The surface we are looking at belongs to a limonene-1,2-epoxide hydrolase from Comamonadaceae. Helices, strands and loops all contribute to it, setting hydrophobic side chains among charged ones, and the binder covering it is a nanobody.

The target sequence: MTTSISNERKMELFRTMARSWHEQDWETCAGLFAPDGILHSVMLAPVVGRQTILDRISKLGGANKQVTLNIERMGVIDGALVVQRVDEITIDGRRGDCPAVGVIEFDGDRIRCWRDYYDRDMLARAAGHDIQKVQP

The starting nanobody: EVQLVESGGGLVQAGGSLRLSCAASGSTFGFNLMRWYRQAPGKQRELVASILSPDNAAYVDSVKGRFTISRDNAENTLYLQMNSLKPEDTAVYYCWDLELDFSLESYWGQGTQVTVSS

Folding the sequences together gives this model.
Amino acid sequence: MTTSISNERKMELFRTMARSWHEQDWETCAGLFAPDGILHSVMLAPVVGRQTILDRISKLGGANKQVTLNIERMGVIDGALVVQRVDEITIDGRRGDCPAVGVIEFDGDRIRCWRDYYDRDMLARAAGHDIQKVQP
Amino acid sequence: EVQLVESGGGLVQAGGSLRLSCAASGSTFGFNLMRWYRQAPGKQRELVASILSPDNAAYVDSVKGRFTISRDNAENTLYLQMNSLKPEDTAVYYCWDLELDFSLESYWGQGTQVTVSS
Repeated sequence: MTTSISNERKMELFRTMARSWHEQDWETCAGLFAPDGILHSVMLAPVVGRQTILDRISKLGGANKQVTLNIERMGVIDGALVVQRVDEITIDGRRGDCPAVGVIEFDGDRIRCWRDYYDRDMLARAAGHDIQKVQP
Repeated sequence: EVQLVESGGGLVQAGGSLRLSCAASGSTFGFNLMRWYRQAPGKQRELVASILSPDNAAYVDSVKGRFTISRDNAENTLYLQMNSLKPEDTAVYYCWDLELDFSLESYWGQGTQVTVSS
């Protein structure tokens, strides 16, 4: 049976996630999940398992890419950490921002489930693919 | 891994119509950004149309009103209905997919040739 951790420790774990994400330390990012942890964009199928999560998130790596999870506020609601953030995405020198809210459930000091809520059109724009800017 | 296979290209007379298909596998189909691009001989690949959802599609000016992008989530297939075809529409047409998840990976199909004769 896994003991609950403090609210402050939950926030510290997500700050570690954000720092590691910025540094493209995908192994540390994935290691913050439980072995059977879940990364879940709410509109998609969940990504289950630490290794599968690592494989998925490491695609954001490379010298031409930078993703920064800019935390605006955090708090715990009913044991789950809620994080309001703006993800700054730079690909090939072109920068965009995508607002997101994450709800993170813990199993001890490991993430059991990180569920994200975001607008797909905003993410596409942030990644340099504005649907409304079709070439003239 | 996403795989995209285009079909439906061919030779058609000016003023005619063609319907291109792009069969997708491994995609988060219905939730990804999809596009048609084209590349004429000696030219750069150019965007033709984009679709994010049934209510959210866009077209380059040269095809607006003549081409319709659509997708069938049950068949995992992207379409481009091309009407009133012109010789300048002659190109290899490519399906493209952007996964809007924690990967931001994009994928290209192999292309299908469209030739519009005078």

Every structure and every change in binding here is computed, not measured. Numbering runs sequentially along each chain, with no antibody scheme.

At the outset, the binder's CDR3 loop lays Phe102 against target Trp21 and Leu39, and Leu104 against target Leu60 and Ile89, while CDR1 and CDR2 meet target Arg120 and Ile131. A script chooses the substitutions, and each variant is built on, and compared with, the best design so far, which we call the template.

## Variant 1

The D101S/F102R variant is predicted to bind far less tightly than the template. In CDR3, Ser101 gives up the aspartate's salt bridge to target Arg56. Arg102 lacks the phenylalanine's contacts with target Trp21 and Leu39 and lies against that same Arg56, where like charges probably repel. We keep the starting design.

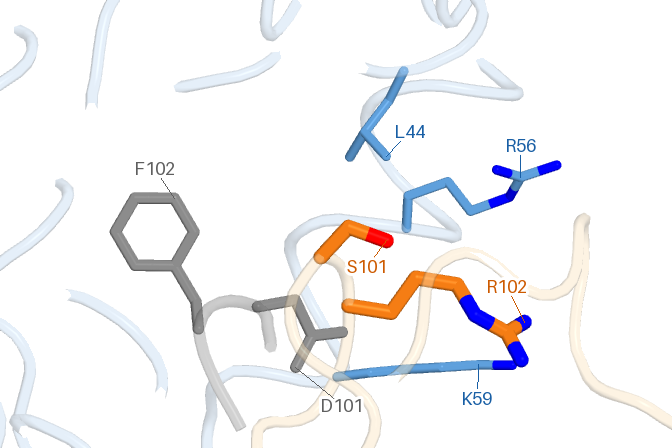
D101S/F102R near target Leu44, Arg56 and Lys59, with the old binder overlaid on the new pose, old side chains gray, new ones orange and target residues blue. The close-ups each come from a single predicted structure, whose polar contacts are dashed; the discussion ignores those that don't recur across predictions.

## Variant 2

Here is the call for L33I/L52F/L98M/L104F: predicted binding is up. The pose shifts. In CDR3, Met98 trades target His129 for Ile91 and Ala127, and Phe104 reaches target Ile91 while retaining Leu60 and Ile89. In CDR1, Ile33 leaves target Ile131 for Ala124, Ala127 and His129, and CDR2's Phe52 also meets Ala124 and His129. Binder Arg35 and Ser50 gain hydrogen bonds to the target's Gly128 backbone and His129, respectively.

The hydrophobic surface is plausibly better filled, though no single substitution can take the credit. This becomes the template.

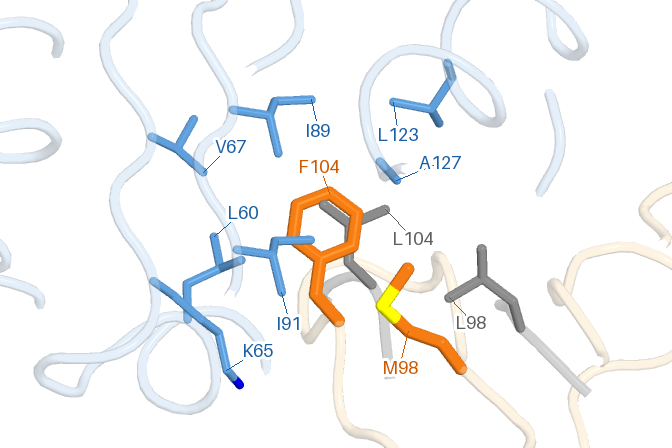
L98M/L104F among target Leu60, Val67, Ile89, Ile91 and Ala127.

## Variant 3

Modeling suggests that, with S50H/E105Y, the binder loses affinity. His50 in CDR2 rests on target Ile131 without the serine's hydrogen bond to His129. In CDR3, Glu105 forms a salt bridge with target Lys65, which the uncharged tyrosine only grazes. Either polar loss could matter, and the template stays.

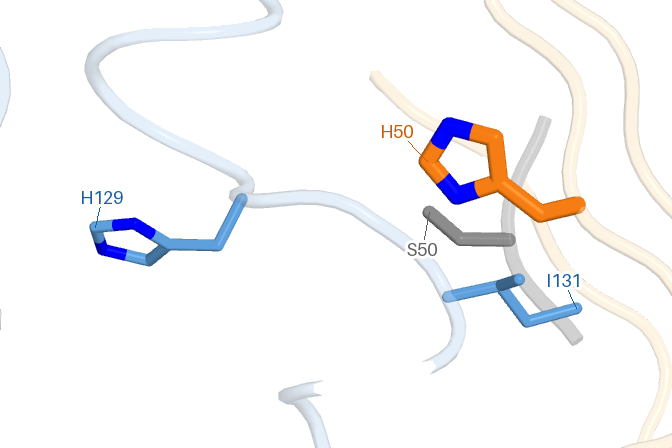
S50H beside target His129 and Ile131.

## Variant 4

F31Y/N56V is expected to bind less tightly than the template. Tyr31 in CDR1 gains a hydrogen bond to the target's Met43 backbone but lets go of Tyr118 and Leu123. Val56 in CDR2 touches target Ile131, and the asparagine's hydrogen bonds to Asp121 and His129 disappear. A nonpolar side chain seems a poor match for those partners, and we keep neither substitution.

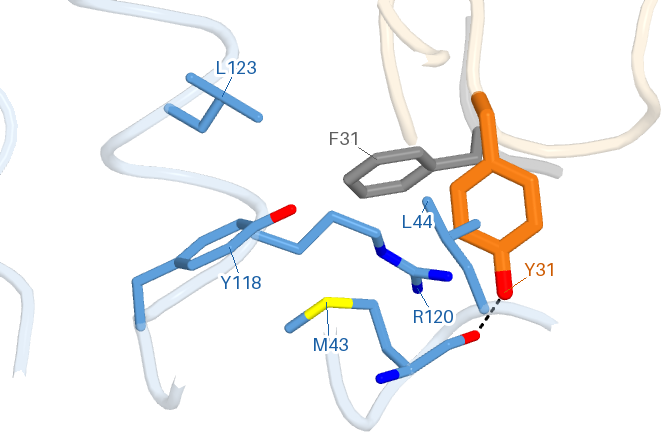
F31Y with target Met43, Leu44, Tyr118, Arg120 and Leu123.

## Variant 5

For Y59A/F104V, computed binding is sharply down. The variant cannot be placed reliably, so we have only the template's contacts to read. There, CDR2's Tyr59 just brushes the target, whereas CDR3's Phe104 nestles among target Leu60, Ile89, Ile91 and Ala127. Valine may be too small for that patch, although the loss of the tyrosine could also contribute.

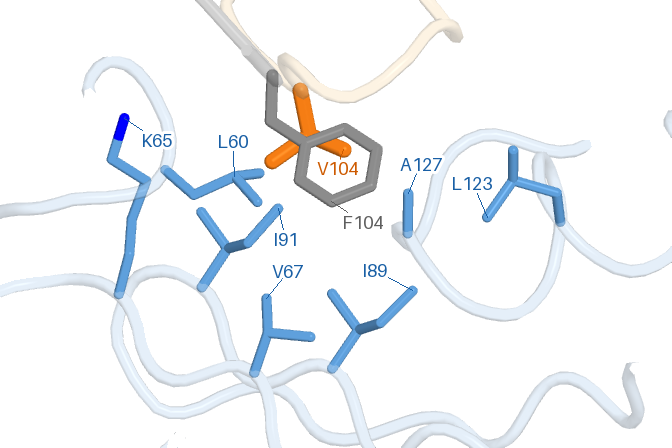
F104V with target Leu60, Ile89, Ile91 and Ala127.

## Variant 6

With F52W/S103I, the modeled binder loses a great deal of affinity. Trp52 keeps the phenylalanine's partners and adds a hydrogen bond to target Asp121, while Ile103 in CDR3 adds contact with target Arg56. Elsewhere, however, binder Asn56, Ile33 and Met98 part from target Asp121, Ala127 and Ile91, respectively. The extra bulk may buy local contacts at the expense of the surrounding fit.

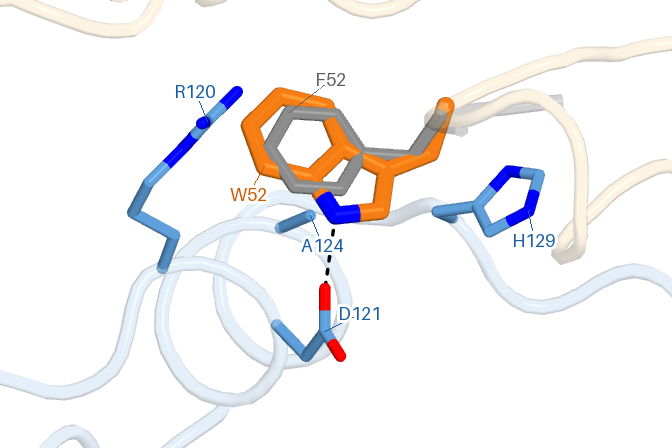
F52W against target Arg120, Asp121, Ala124 and His129.

## Variant 7

The S50T/L100R variant is predicted to bind much more weakly than the template, and no dependable structure emerges. In the template, binder Ser50 hydrogen-bonds to target His129, and CDR3's Leu100 sits on target Ala124. Threonine's extra methyl might crowd the first site, and a long, charged arginine seems ill suited to the second.

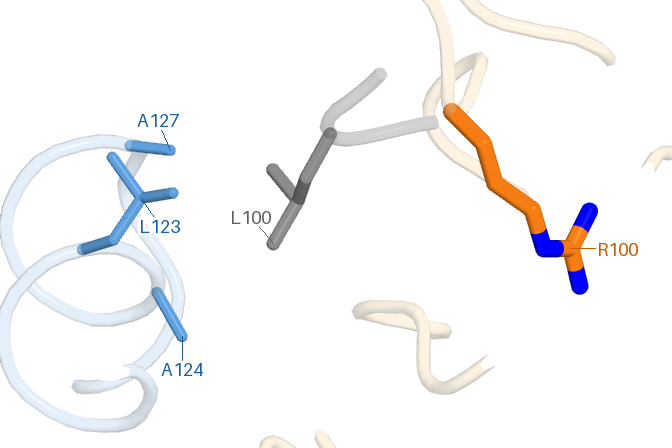
L100R near target Leu123, Ala124 and Ala127, with the variant overlaid on the earlier design's pose.

## Variant 8

The call for F29S/A57T is that predicted binding rises. Position 29 in CDR1 has no consistent target contact before or after, and position 57 in CDR2 only skims target His129 either way, so local contacts do not explain the gain.

Farther off, binder Asp101 gains a salt bridge to target Arg56 and binder Glu105 meets target Lys59, while some contacts lapse, including binder Gly30's backbone bond to target Arg120. The effect may be indirect. Both substitutions join the template.

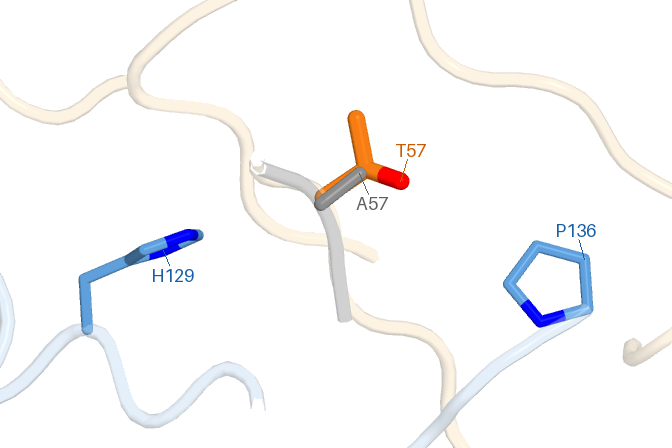
A57T with target His129 and Pro136.

## Variant 9

Modeling suggests that F31R/S50D/Y59P/D101R costs the binder much of its affinity. With no trustworthy pose, we can only infer why. Arg31 replaces a ring lying against target Leu44, Tyr118, Arg120 and Leu123, and Arg101 reverses the charge facing target Arg56, so both could put positive charge beside a target arginine. In CDR2, Asp50 alters a partner of target His129, and Pro59 may strain the backbone.

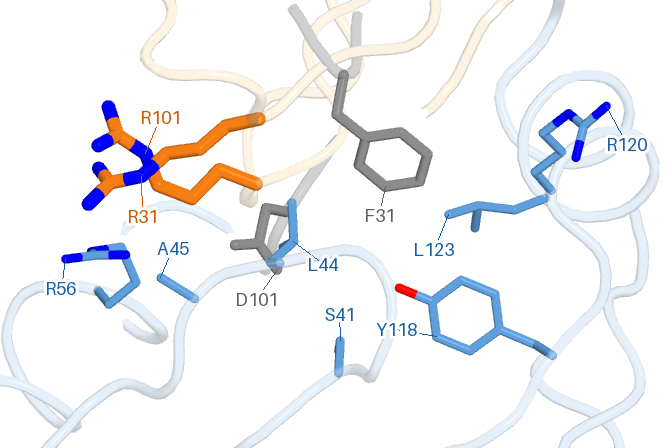
F31R/D101R with target Leu44, Arg56, Tyr118 and Arg120.

## Variant 10

S50N/D101I is computed to bind far less tightly than the template. Binder Asn50 still hydrogen-bonds to target His129. Binder Ile101 stays against target Leu44 but loses both the salt bridge and the backbone hydrogen bond to Arg56. That is a plausible cost, though binder Ile33, Asn56 and Met98 shed contacts too.

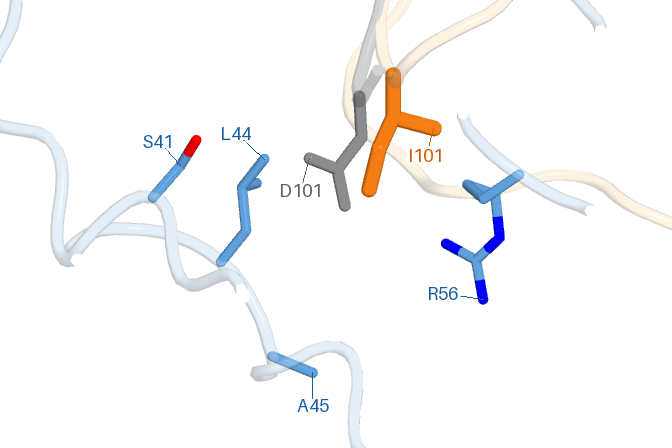
D101I among target Ser41, Leu44, Ala45 and Arg56.

## Variant 11

Here is the call for R35L/Y59F: predicted binding falls steeply, and the binder's placement is uncertain. Binder Tyr59 has no regular partner in the template, but Arg35 in CDR1 donates a hydrogen bond to the backbone of target Gly128. Leucine's side chain cannot, which makes it the likelier cause, though it is not tested alone.

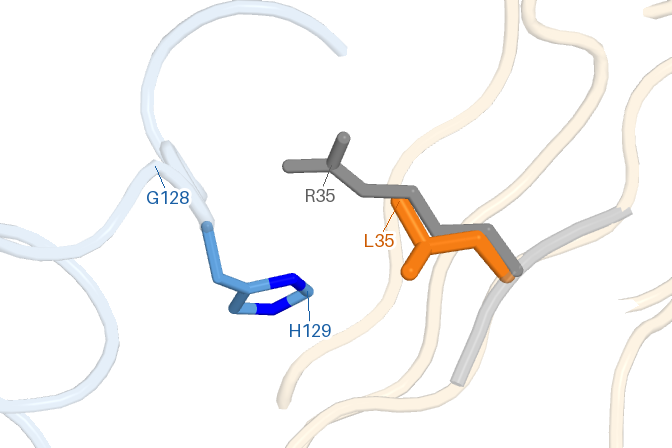
R35L near target Gly128 and His129, with the variant superimposed on the earlier design's pose.

## Variant 12

Upon A58Y/M98K, the model indicates a large loss of affinity. Tyr58 in CDR2 picks up target Ile131. Binder Lys98 hydrogen-bonds to the target's Ala127 backbone but forfeits the methionine's packing against Ile91 and Ala127. That bond probably cannot repay the cost of bringing a charge to a nonpolar patch.

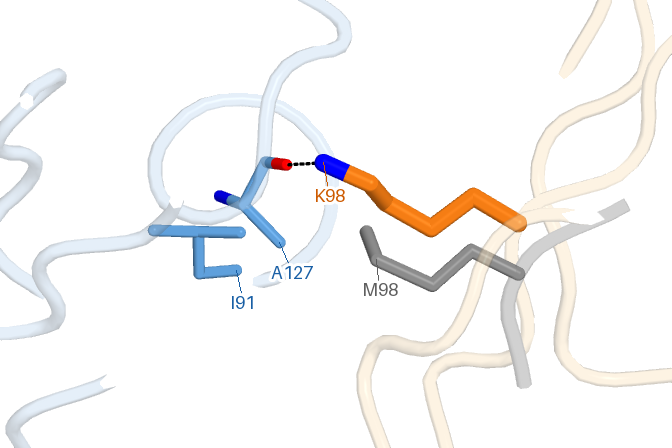
M98K beside target Ile91 and Ala127.

## Variant 13

The N56H/T57H/D101Y/F102W variant is expected to bind less tightly than the template. The binder shifts, and its new rings find partners: His56 meets target Ile131, His57 target Val134, Tyr101 target Leu60 and Tyr118, and Trp102 target Ile57. But position 101 loses its salt bridge to target Arg56, and binder positions 33, 50 and 56 all release target His129. The new packing apparently does not make up for that.

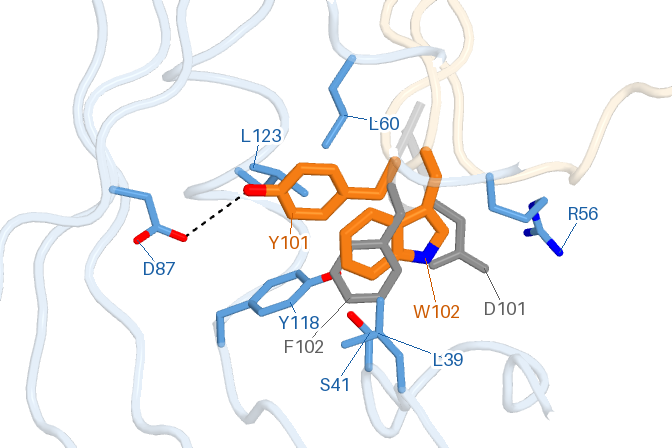
D101Y/F102W with target Leu39, Arg56, Leu60, Tyr118 and Leu123.

## Variant 14

For D101Q/S103Y, modeled binding is down. Where binder Ser103 makes only glancing contact, tyrosine spreads over target Arg56, Ile57, Lys59 and Leu60. Next door, the neutral Gln101 keeps target Leu44 but drops the aspartate's bonds to Arg56, which may outweigh the added contact. The template is unchanged.

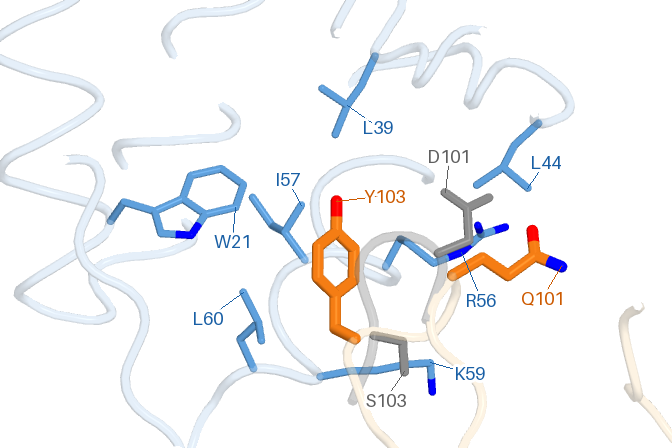
D101Q/S103Y with target Leu44, Arg56, Ile57, Lys59 and Leu60.

## Variant 15

Modeling suggests that, with M34K/A58G, the binder gains affinity. Neither methionine nor lysine at CDR1 position 34 engages the target consistently. In CDR2, Ala58 lightly touches target His129, and glycine only adds a similar brush with Ile131. These contacts leave the gain unexplained, but we carry both substitutions forward.

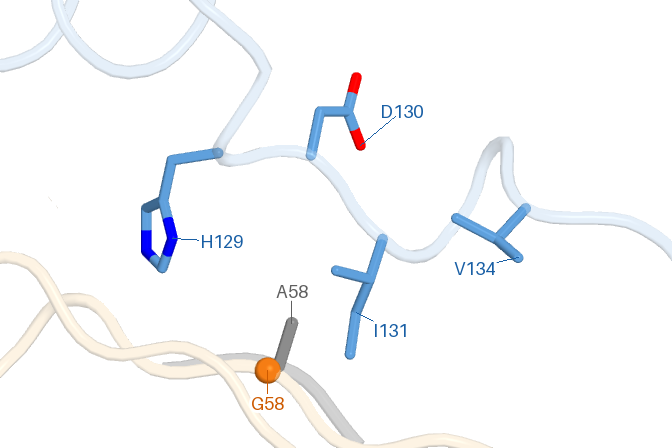
A58G near target His129, Asp130, Ile131 and Val134.

## Variant 16

F52H/F102H is predicted to bind more weakly than the template. Both histidines make hydrogen bonds, His52 to target Asp121 and His102 to target Ser41 and Asp116. Yet the first loses target Arg120, the second loses target Trp21, and binder Asn56 no longer bonds to Asp121. Phenylalanine's larger, nonpolar ring seems worth more at one or both sites.

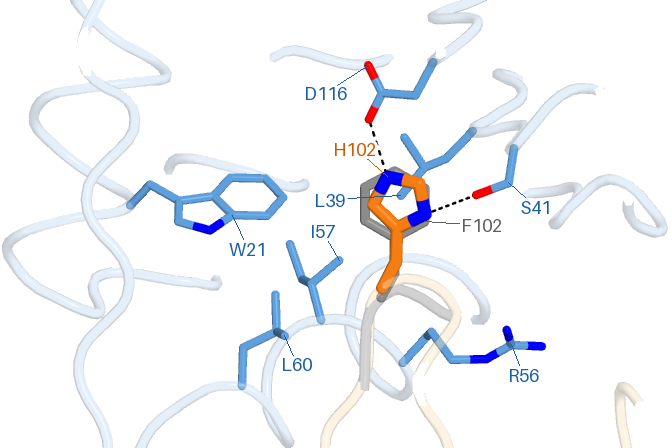
F102H among target Trp21, Leu39, Ser41 and Asp116.

## Variant 17

The call for I51L/F52Y is that computed binding drops. Binder position 51 has little or no contact either way. Binder Phe52, however, lies against target Arg120, Asp121, Ala124 and His129, and tyrosine retains only Ala124. The hydrogen bonds from binder Ser50 and Asn56 to target His129 break, as does Asn56's to Asp121. The added hydroxyl, or the reshaped neighbor, may unsettle CDR2.

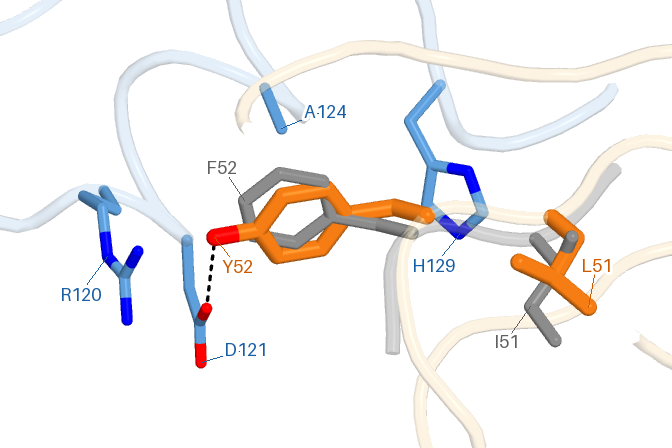
I51L/F52Y with target Arg120, Asp121, Ala124 and His129.

## Variant 18

With F31L/F52S/N56G/F102Y, the binder suffers a large loss of predicted affinity, and it docks differently. Its Tyr102 leaves target Trp21, Leu39 and Asp116 for the patch around Leu60 and Ile89, hydrogen-bonding to Asp87. Binder Leu31 loses target Tyr118 and Leu123, while the small Ser52 and Gly56 all but lose touch with the target. Trimming these side chains probably removes support for the template's pose.

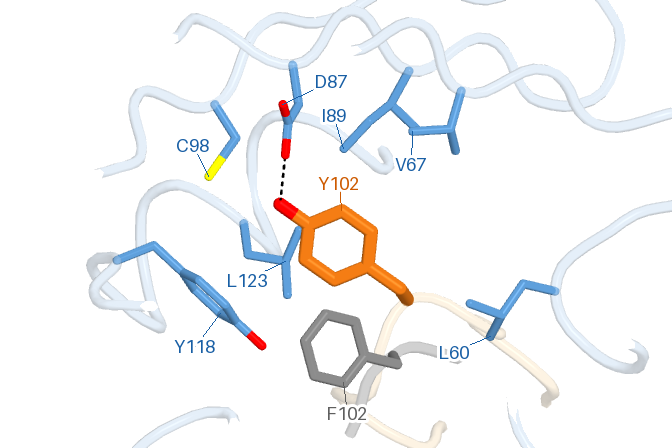
F102Y near target Leu60, Val67, Asp87, Ile89 and Tyr118, with the old binder overlaid on the new pose.

## The design and its target

The best design overall is variant 15, predicted to bind far more tightly than the starting nanobody. It carries F29S/L33I/M34K/L52F/A57T/A58G/L98M/L104F.

Its sequence: EVQLVESGGGLVQAGGSLRLSCAASGSTSGFNIKRWYRQAPGKQRELVASIFSPDNTGYVDSVKGRFTISRDNAENTLYLQMNSLKPEDTAVYYCWDMELDFSFESYWGQGTQVTVSS

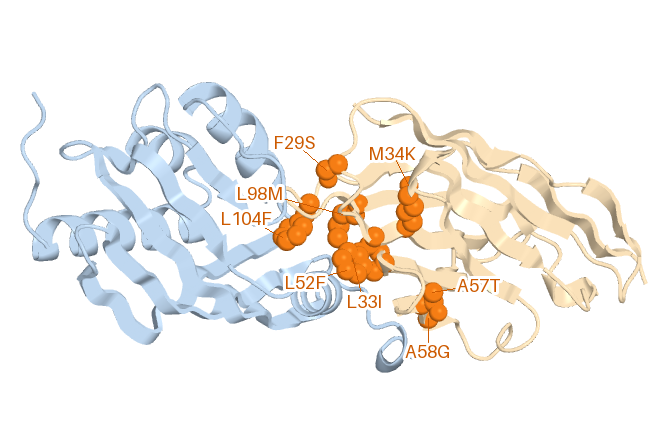
The whole final complex, with the target pale blue, the binder pale orange and side chains that differ from the start as orange spheres.

So what does this target want? Substitutions always come in groups here, so preferences at single positions are inferences, and the gains involving binder positions 29, 34, 57 and 58 have no clear structural explanation.

In CDR3, the predictions favor hydrophobic side chains: Phe102 against target Trp21 and Leu39, Phe104 among target Leu60, Val67, Ile89 and Ile91, Met98 on target Ile91 and Ala127, and Leu100 on target Ala124. Among these they favor an acidic Asp101, facing target Arg56.

In CDR1 and CDR2, they favor nonpolar Phe31, Ile33 and Phe52 along the target's stretch from Tyr118 to His129. Hydrogen bonds complete that side, from binder Arg35 to the target's Gly128 backbone, from a small Ser50 to target His129, and from binder Asn56 to target Asp121 and His129.

The predictions argue against positive charge at binder positions 98 and 100 to 102, against shrinking, enlarging or adding polarity to the interface phenylalanines, and against winning new contacts at the price of the hydrogen bonds around target His129.